Side-chain swaps in an antibody Fv against a DUF6894 protein

The target is a DUF6894 domain-containing protein from Mesorhizobium.

Target sequence: MARFFFDLTDDGEVFPDPEGTEIASREAAEDEAARALLEMAKDRMPDGTFREVAIHVRDHTSKLLFTVKVTVDLVREPPDR

Starting Fv, numbered sequentially along each chain: VH: QVQLQESGPGLVKPSETLSLTCTVSGFSMSTAVIHWVRQAPGKGLEWLGVIDSEGLTDYNTPFTSRLTISVDTSKNQFSLKLSSVTAADTAVYYCARLGERVLDHWGQGTLVTVSS VL: EIVLTQSPDFQSVTPKEKVTITCRASQSVLVNLHWYQQKPDQSPKLLIKHATTLQSGIPSRFSGSGSGTDFTLTINSLEAEDAATYYCQQNYNFPDTFGQGTKLEIK

Computed backbone of the complex, before any changes:
């Protein structure tokens, strides 16, 4: 068991995780980060044509271990001429 | 009250090992995370490394071959050893606690001079 | 490693004036940027944590702003006791690094 901190960024706005979560291993923390990111991303529809949501995962010494991210990019085709 | 205090010999001969102790109180040793930082006279702050309560360490790259950081939780003590010292290792040495994911409390520092 | 560059290196300032110190990171550190004050012969003292949060017990004339690569420490209405060296520090990515420092002196 180790404590991991899951800091969220949503299009540049940062939401730090002050408490952290006890998780069995780094591999389990990777899976949890990916699962949580996908859940949050589906609830965070883009305001315009682009949105990026990421989770930055740190250990108890505040060392950055990995980042998971989802990017939604709405690309409009130009009308026919 | 969170307190940290460094102690050590003050004077170390070149090529020998610098050995310091950081004695702590006012917070739980079971979750303690301590950083070591030094400051050469008239210079800026240099990060050395970190240790947790179980003895897991990370060392700044220039020091990996010479630096050993350790913990004795029964004595509320963290220790730093720096081997093969030169005049470039003359500095004030600080220990600091990681709290709220930042170095929120620092010891008073102890000057170590490397001189023949 | 992430380099933090402070500006200016040195500033002579008049009491009651507004002082601005900048810290620029060589790559984004998000909000993992902290400010410390160090008076002569003293240890560093935490002023601002996580770019903008004032540490408990620090006077409200101190404030921090910025995110990513560009950060600012502001002292509104400088007091004589604020003569010190100021350091920014990042702990976004290994190894932790400090800026080179900004020394403030009173005119």
């Amino acid at each position: 068991m180790a404590r991991f901190f899951f800091d969220l960024t949503d299009d540049g706005e940062v939401f730090p995780d002050p408490e952290g979560t006890e998780i069995a291993s780094r591999e389990a923390a990777e899976d949890e980060a990916a699962r949580a990111l996908l859940e949050m991303a589906k609830d965070r529809m883009p305001d315009g044509t682009f949105r990026e949501v990421a989770i930055h995962v740190r250990d108890h010494t505040s060392k950055l271990l990995f980042t998971v991210k989802v990017t939604v990019d709405l690309v409009r085709e130009p009308p026919d001429r | 009250q969170v307190q940290l205090q460094e102690s050590g010999p003050g004077l170390v001969k070149p090529s020998e090992t610098l050995s310091l102790t950081c004695t702590v109180s006012g917070f739980s040793m079971s979750t303690a995370v301590i950083h070591w930082v030094r400051q050469a006279p008239g210079k800026g702050l240099e990060w050395l490394g970190v240790i947790d309560s179980e003895g897991l360490t990370d060392y700044n790259t220039p020091f990996t071959s010479r630096l050993t950081i350790s913990v004795d939780t029964s004595k509320n003590q963290f220790s730093l050893k720096l081997s093969s010292v030169t005049a470039a290792d003359t500095a004030v040495y600080y220990c600091a606690r990681l709290g709220e994911r930042v170095l929120d409390h620092w010891g008073q520092g102890t000057l170590v001079t490397v001189s023949s | 490693e992430i380099v933090l560059t402070q500006s200016p290196d040195f500033q002579s300032v008049t009491p009651k004036e507004k002082v601005t110190i900048t810290c620029r990171a060589s790559q984004s550190v998000l909000v993992n940027l902290h400010w410390y004050q160090q008076k002569p012969d003293q240890s560093p003292k935490l002023l601002i944590k996580h770019a903008t949060t004032l540490q408990s017990g620090i006077p409200s004339r101190f404030s921090g702003s910025g995110s990513g690569t560009d950060f600012t420490l502001t002292i509104n209405s400088l007091e004589a006791e604020d003569a010190a060296t100021y350091y920014c520090q990042q702990n976004y990515n290994f190894p932790d690094t400090f800026g080179q420092g900004t020394k403030l002196e009173i005119k």

All structures and binding outcomes here are predicted rather than measured.

1. What happens with glycine in place of light-chain Leu30, in CDR-L1? Result: computed binding goes down from the starting design, which remains the baseline. Leucine rests against Thr9 and His56 on the target's strands, and glycine has no side chain to cover them. That loss is a plausible cause, but the mutant cannot be placed on the target with confidence, so its contacts are unknown.

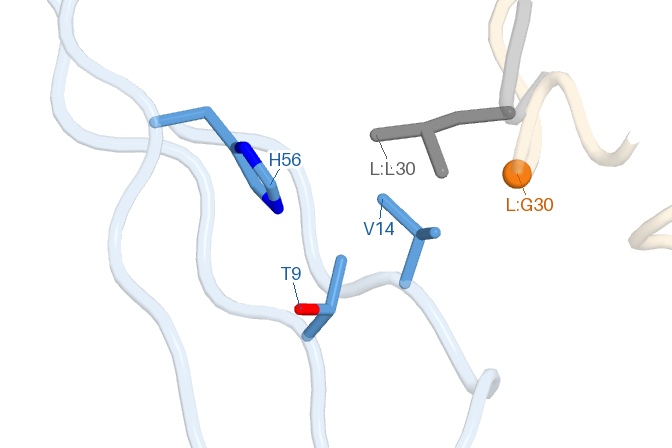
Glycine (orange) in place of light-chain Leu30 (gray), with target Thr9, Val14 and His56 in blue. These views use one predicted model apiece and draw its polar contacts as dashes; the description keeps to bonds found in a majority of the models.

2. What does tyrosine in place of light-chain Asn91, in CDR-L3, do? Result: computed binding stays about level, and the baseline stands. Asparagine uses its backbone to hydrogen-bond with target Arg58. Tyrosine gives up that bond and lies against target Ser62, while light-chain Phe94 comes into contact with target Lys63. The new packing may roughly offset the lost bond.

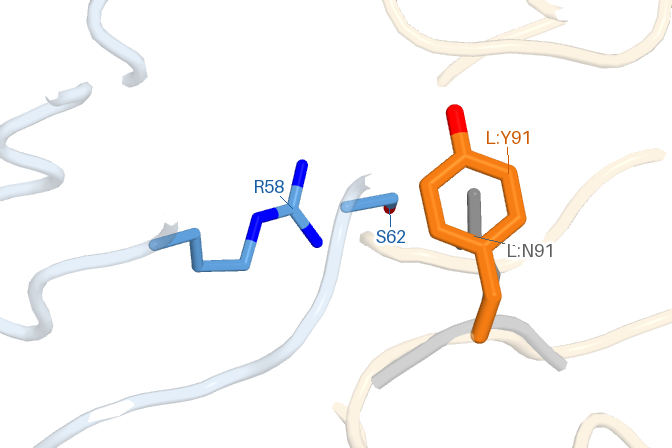
Tyrosine in place of light-chain Asn91, with target Arg58 and Ser62.

3. How does the Fv fare with threonine in place of heavy-chain Leu98, in CDR-H3? Result: computed binding goes down, so leucine stays. It sits against Thr61 in a target loop, and the shorter, more polar threonine may cover that residue less well. No reliable model of the mutant complex emerges to check this idea.

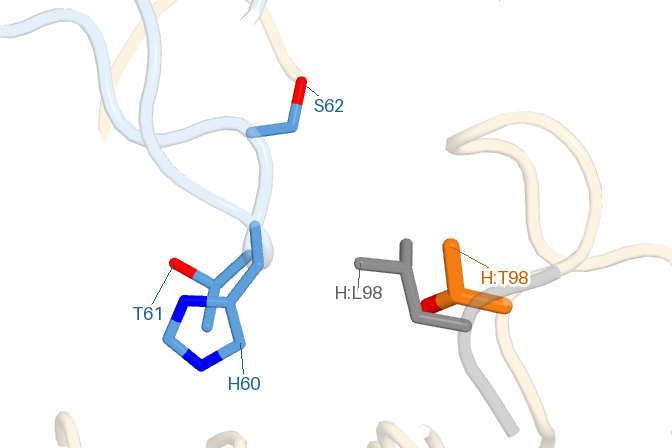
Threonine in place of heavy-chain Leu98, with target His60, Thr61 and Ser62.

4. What about aspartate in place of light-chain Asn91? Result: computed binding goes up, and this mutant becomes the baseline. The backbone hydrogen bond to target Arg58 is there before and after, so the contacts do not explain the gain. Aspartate is close to asparagine in shape but carries a negative charge, which may suit a target surface bearing Arg58 and Lys63, although it forms no salt bridge in the model.

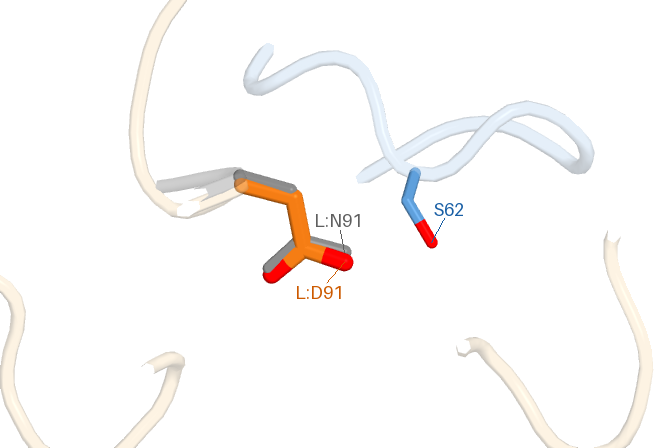
Aspartate in place of light-chain Asn91, with target Ser62.

5. What follows from isoleucine in place of light-chain Val31, in CDR-L1? Result: computed binding goes up, and Ile31 joins Asp91 in the baseline light chain. Valine touches Val14 on a target strand. Isoleucine keeps that contact and also reaches Pro16 in the adjoining loop. Its extra carbon probably lets it bury more of this small hydrophobic patch.

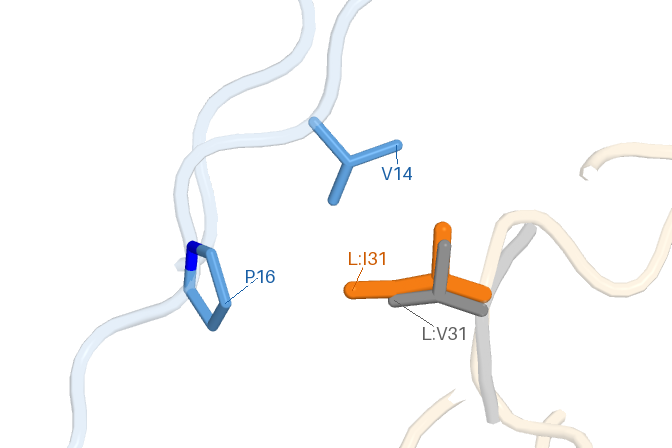
Isoleucine in place of light-chain Val31, with target Val14 and Pro16.

6. What is the effect of threonine in place of heavy-chain Asp52, in CDR-H2? Result: computed binding goes down, and the swap is dropped. Aspartate forms a hydrogen bond with target His60, whereas threonine only leans against it despite having a hydroxyl. This suggests that the histidine is better served by a polar partner with the reach and geometry of the carboxylate.

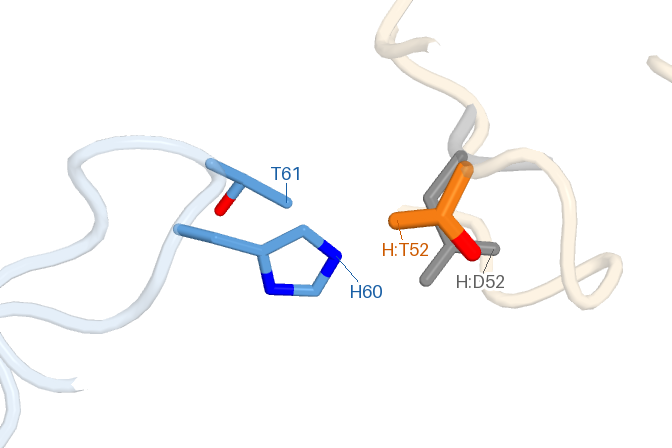
Threonine in place of heavy-chain Asp52, with target His60 and Thr61.

7. How does asparagine in place of light-chain Leu30 compare with the baseline? Result: computed binding goes down sharply, and leucine is kept. Its packing against target Thr9 and His56 gives way to a hydrogen bond with His56 and a contact with Val14. Taken with the glycine mutant, this points to a need for nonpolar bulk here. An amide must shed water to enter an interface, and a new hydrogen bond may not repay that cost.

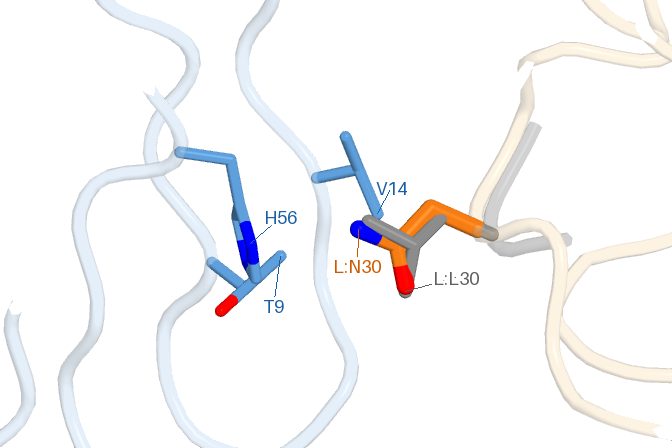
Asparagine in place of light-chain Leu30, with target Thr9, Val14 and His56.

8. What happens with lysine in place of heavy-chain Arg101, in CDR-H3? Result: computed binding goes far down, so the baseline keeps arginine. Although close to the like charge of target Arg58, arginine lies against the target's Phe5, forms a salt bridge with Asp7 and hydrogen-bonds to the backbone of Asp17. Lysine retains the charge but lacks the flat, branched guanidinium group that probably allows all of this at once. The mutant's own position on the target is too uncertain to interpret.

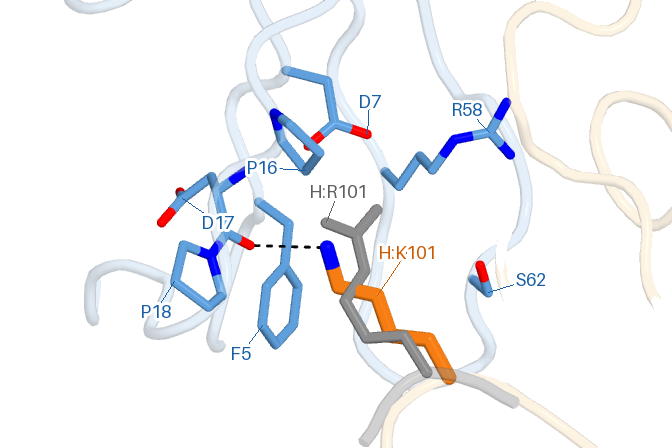
Lysine in place of heavy-chain Arg101, with target residues including Phe5, Asp7, Asp17 and Arg58.

9. What does threonine in place of heavy-chain Val33, in CDR-H1, do? Result: computed binding goes down steeply, and valine stays. Like heavy-chain Leu98, valine presses against target Thr61. Threonine has nearly the same shape, with a hydroxyl replacing a methyl, so added polarity is a likelier cause than size. This remains an inference, since the prediction gives no dependable arrangement for the mutant complex.

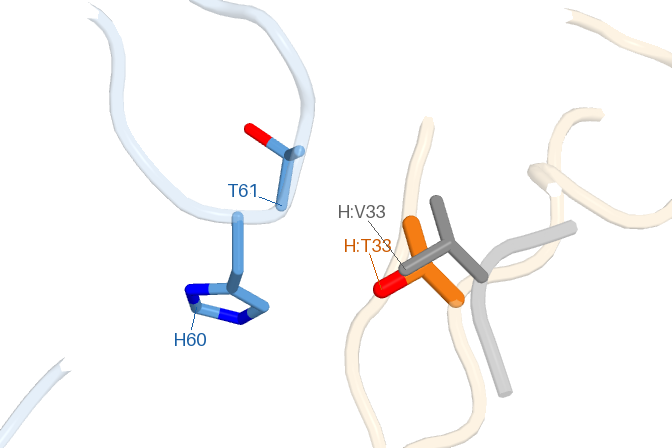
Threonine in place of heavy-chain Val33, with target His60 and Thr61.

10. What comes of alanine in place of light-chain Ile31? Result: computed binding goes down, leaving isoleucine in the baseline. Alanine still touches target Val14 but falls short of Pro16. Both alanine and valine miss the proline and both trail isoleucine, which supports the idea that spanning the whole patch matters.

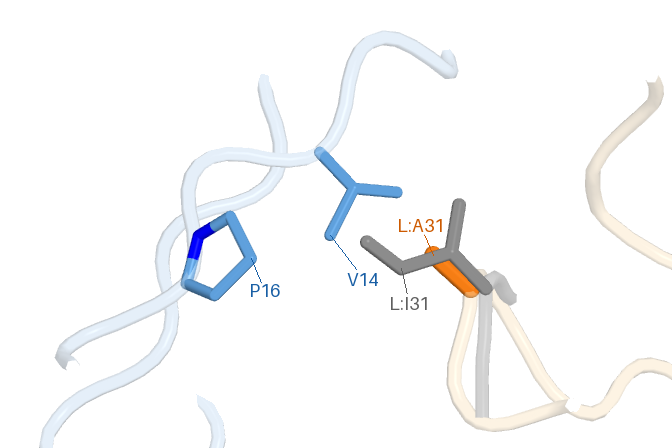
Alanine in place of light-chain Ile31, with target Val14 and Pro16.

11. How does leucine in place of light-chain Tyr92, in CDR-L3, turn out? Result: computed binding goes down, and tyrosine is retained. Either residue hydrogen-bonds to target Arg58 through its backbone, so the contacts leave the drop unexplained. An aromatic ring may help to fill space or hold the loop's shape.

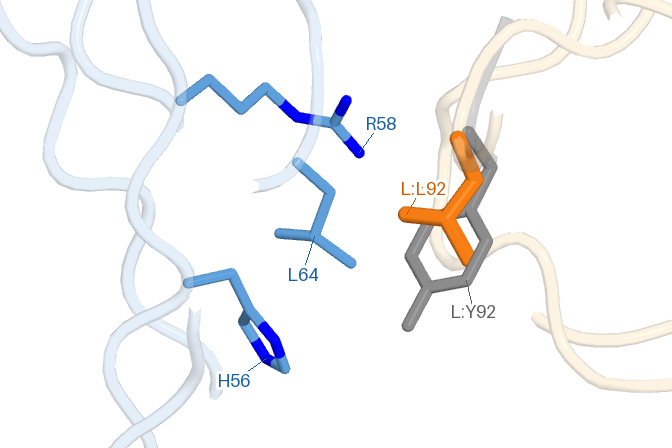
Leucine in place of light-chain Tyr92, with target His56, Arg58 and Leu64.

12. What about arginine in place of light-chain Phe94, also in CDR-L3? Result: computed binding goes up sharply, making this mutant the baseline. Phenylalanine has no consistent contact with the target. Arginine hydrogen-bonds to both the backbone and the side chain of target Thr61 and rests against Lys63. Its length and hydrogen-bond donors seem to suit this polar loop, even with a positive lysine alongside.

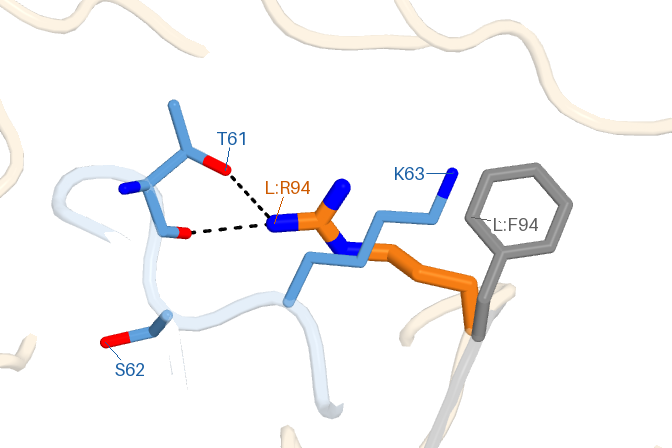
Arginine in place of light-chain Phe94, with target Thr61, Ser62 and Lys63.

13. What is the effect of tyrosine in place of light-chain Arg94? Result: computed binding goes down by a wide margin, and arginine stays. Tyrosine makes the same kinds of hydrogen bond to target Thr61 and also lies against Lys63, so the contacts do not account for the difference. Arginine's charge or flexibility, which neither tyrosine nor phenylalanine shares, could be responsible.

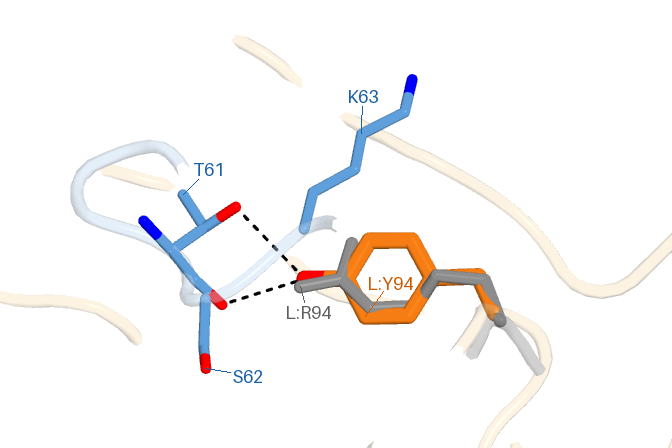
Tyrosine in place of light-chain Arg94, with target Thr61, Ser62 and Lys63.

14. What happens with histidine in place of heavy-chain Leu56, in CDR-H2? Result: computed binding is essentially unchanged, and the swap is not carried forward. Leucine only grazes target His60, and histidine makes no lasting contact. The position appears to lie at the rim of the interface, where neither residue contributes much.

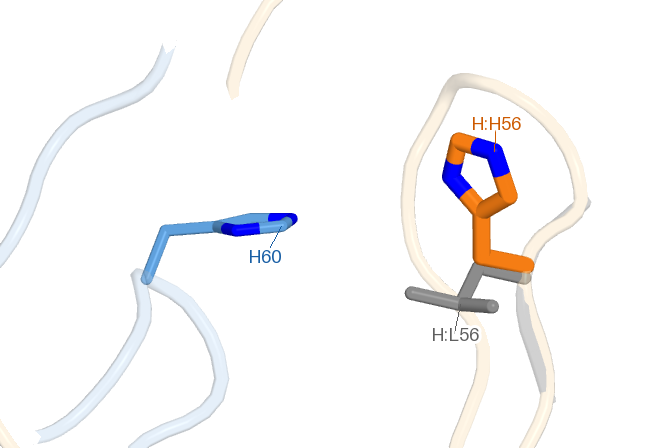
Histidine in place of heavy-chain Leu56, with target His60.

15. How does phenylalanine in place of light-chain Tyr92 compare with the baseline? Result: computed binding holds about steady, so tyrosine remains. Phenylalanine keeps the backbone hydrogen bond to target Arg58 and adds a contact with Leu64, to no clear benefit. Set beside the leucine mutant, this suggests that the ring matters here and the hydroxyl is dispensable.

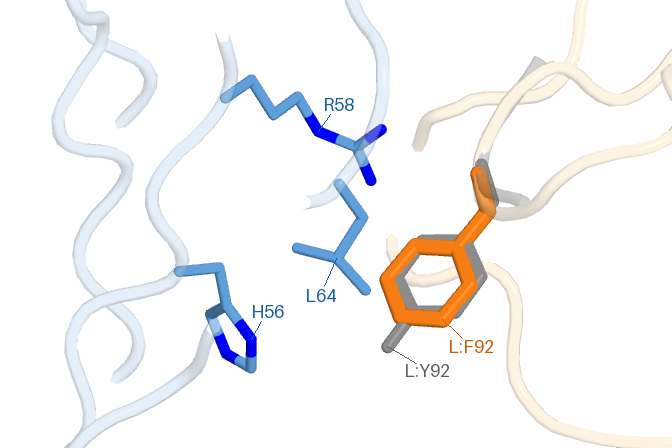
Phenylalanine in place of light-chain Tyr92, with target His56, Arg58 and Leu64.

The best design overall is mutant 12, which carries three light-chain swaps: isoleucine in place of Val31, aspartate in place of Asn91 and arginine in place of Phe94. Its computed binding is far above that of the starting Fv, and its interface is predicted with confidence.

Final design: VH: QVQLQESGPGLVKPSETLSLTCTVSGFSMSTAVIHWVRQAPGKGLEWLGVIDSEGLTDYNTPFTSRLTISVDTSKNQFSLKLSSVTAADTAVYYCARLGERVLDHWGQGTLVTVSS VL: EIVLTQSPDFQSVTPKEKVTITCRASQSVLINLHWYQQKPDQSPKLLIKHATTLQSGIPSRFSGSGSGTDFTLTINSLEAEDAATYYCQQDYNRPDTFGQGTKLEIK

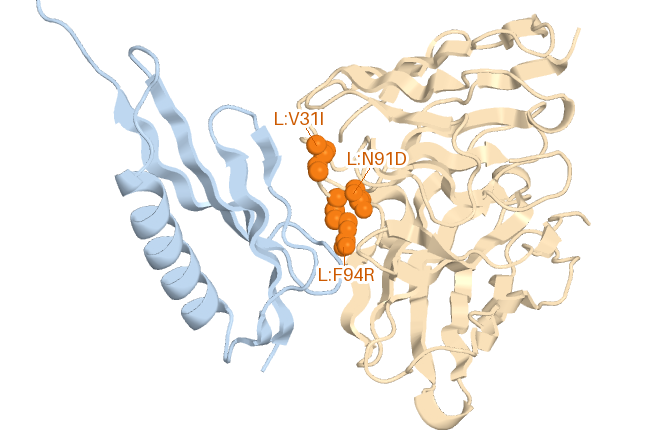
The whole final complex, with the target in pale blue, the Fv in pale orange and the side chains that differ from the start as orange spheres.

At the target loop from His60 to Lys63, the predictions favor a mix of polar and nonpolar partners. Light-chain Arg94, the source of the largest gain, hydrogen-bonds to target Thr61, while heavy-chain Val33 and Leu98 give that threonine nonpolar cover. Heavy-chain Asp52 hydrogen-bonds to target His60. Heavy-chain Asp58 forms a salt bridge with target Lys63, though no swap tests its worth.

Across the target's strands and the neighboring loop, they favor sizable aliphatic side chains: light-chain Leu30 over target Thr9, Val14 and His56, and light-chain Ile31 over target Val14 and Pro16. Arginine is preferred at heavy-chain position 101, facing target Phe5, Asp7 and Asp17. At light-chain positions 91 and 92, whose backbones meet target Arg58, aspartate and an aromatic residue, respectively, do best.

The predictions argue against shrinking the aliphatic side chains at these contacts or making them polar, against giving up the hydrogen bond to target His60, and against removing the ring at light-chain position 92. They also warn against apparent stand-ins for the arginines: lysine at heavy-chain position 101 keeps the charge and tyrosine at light-chain position 94 keeps the contacts, yet computed binding goes far down with each.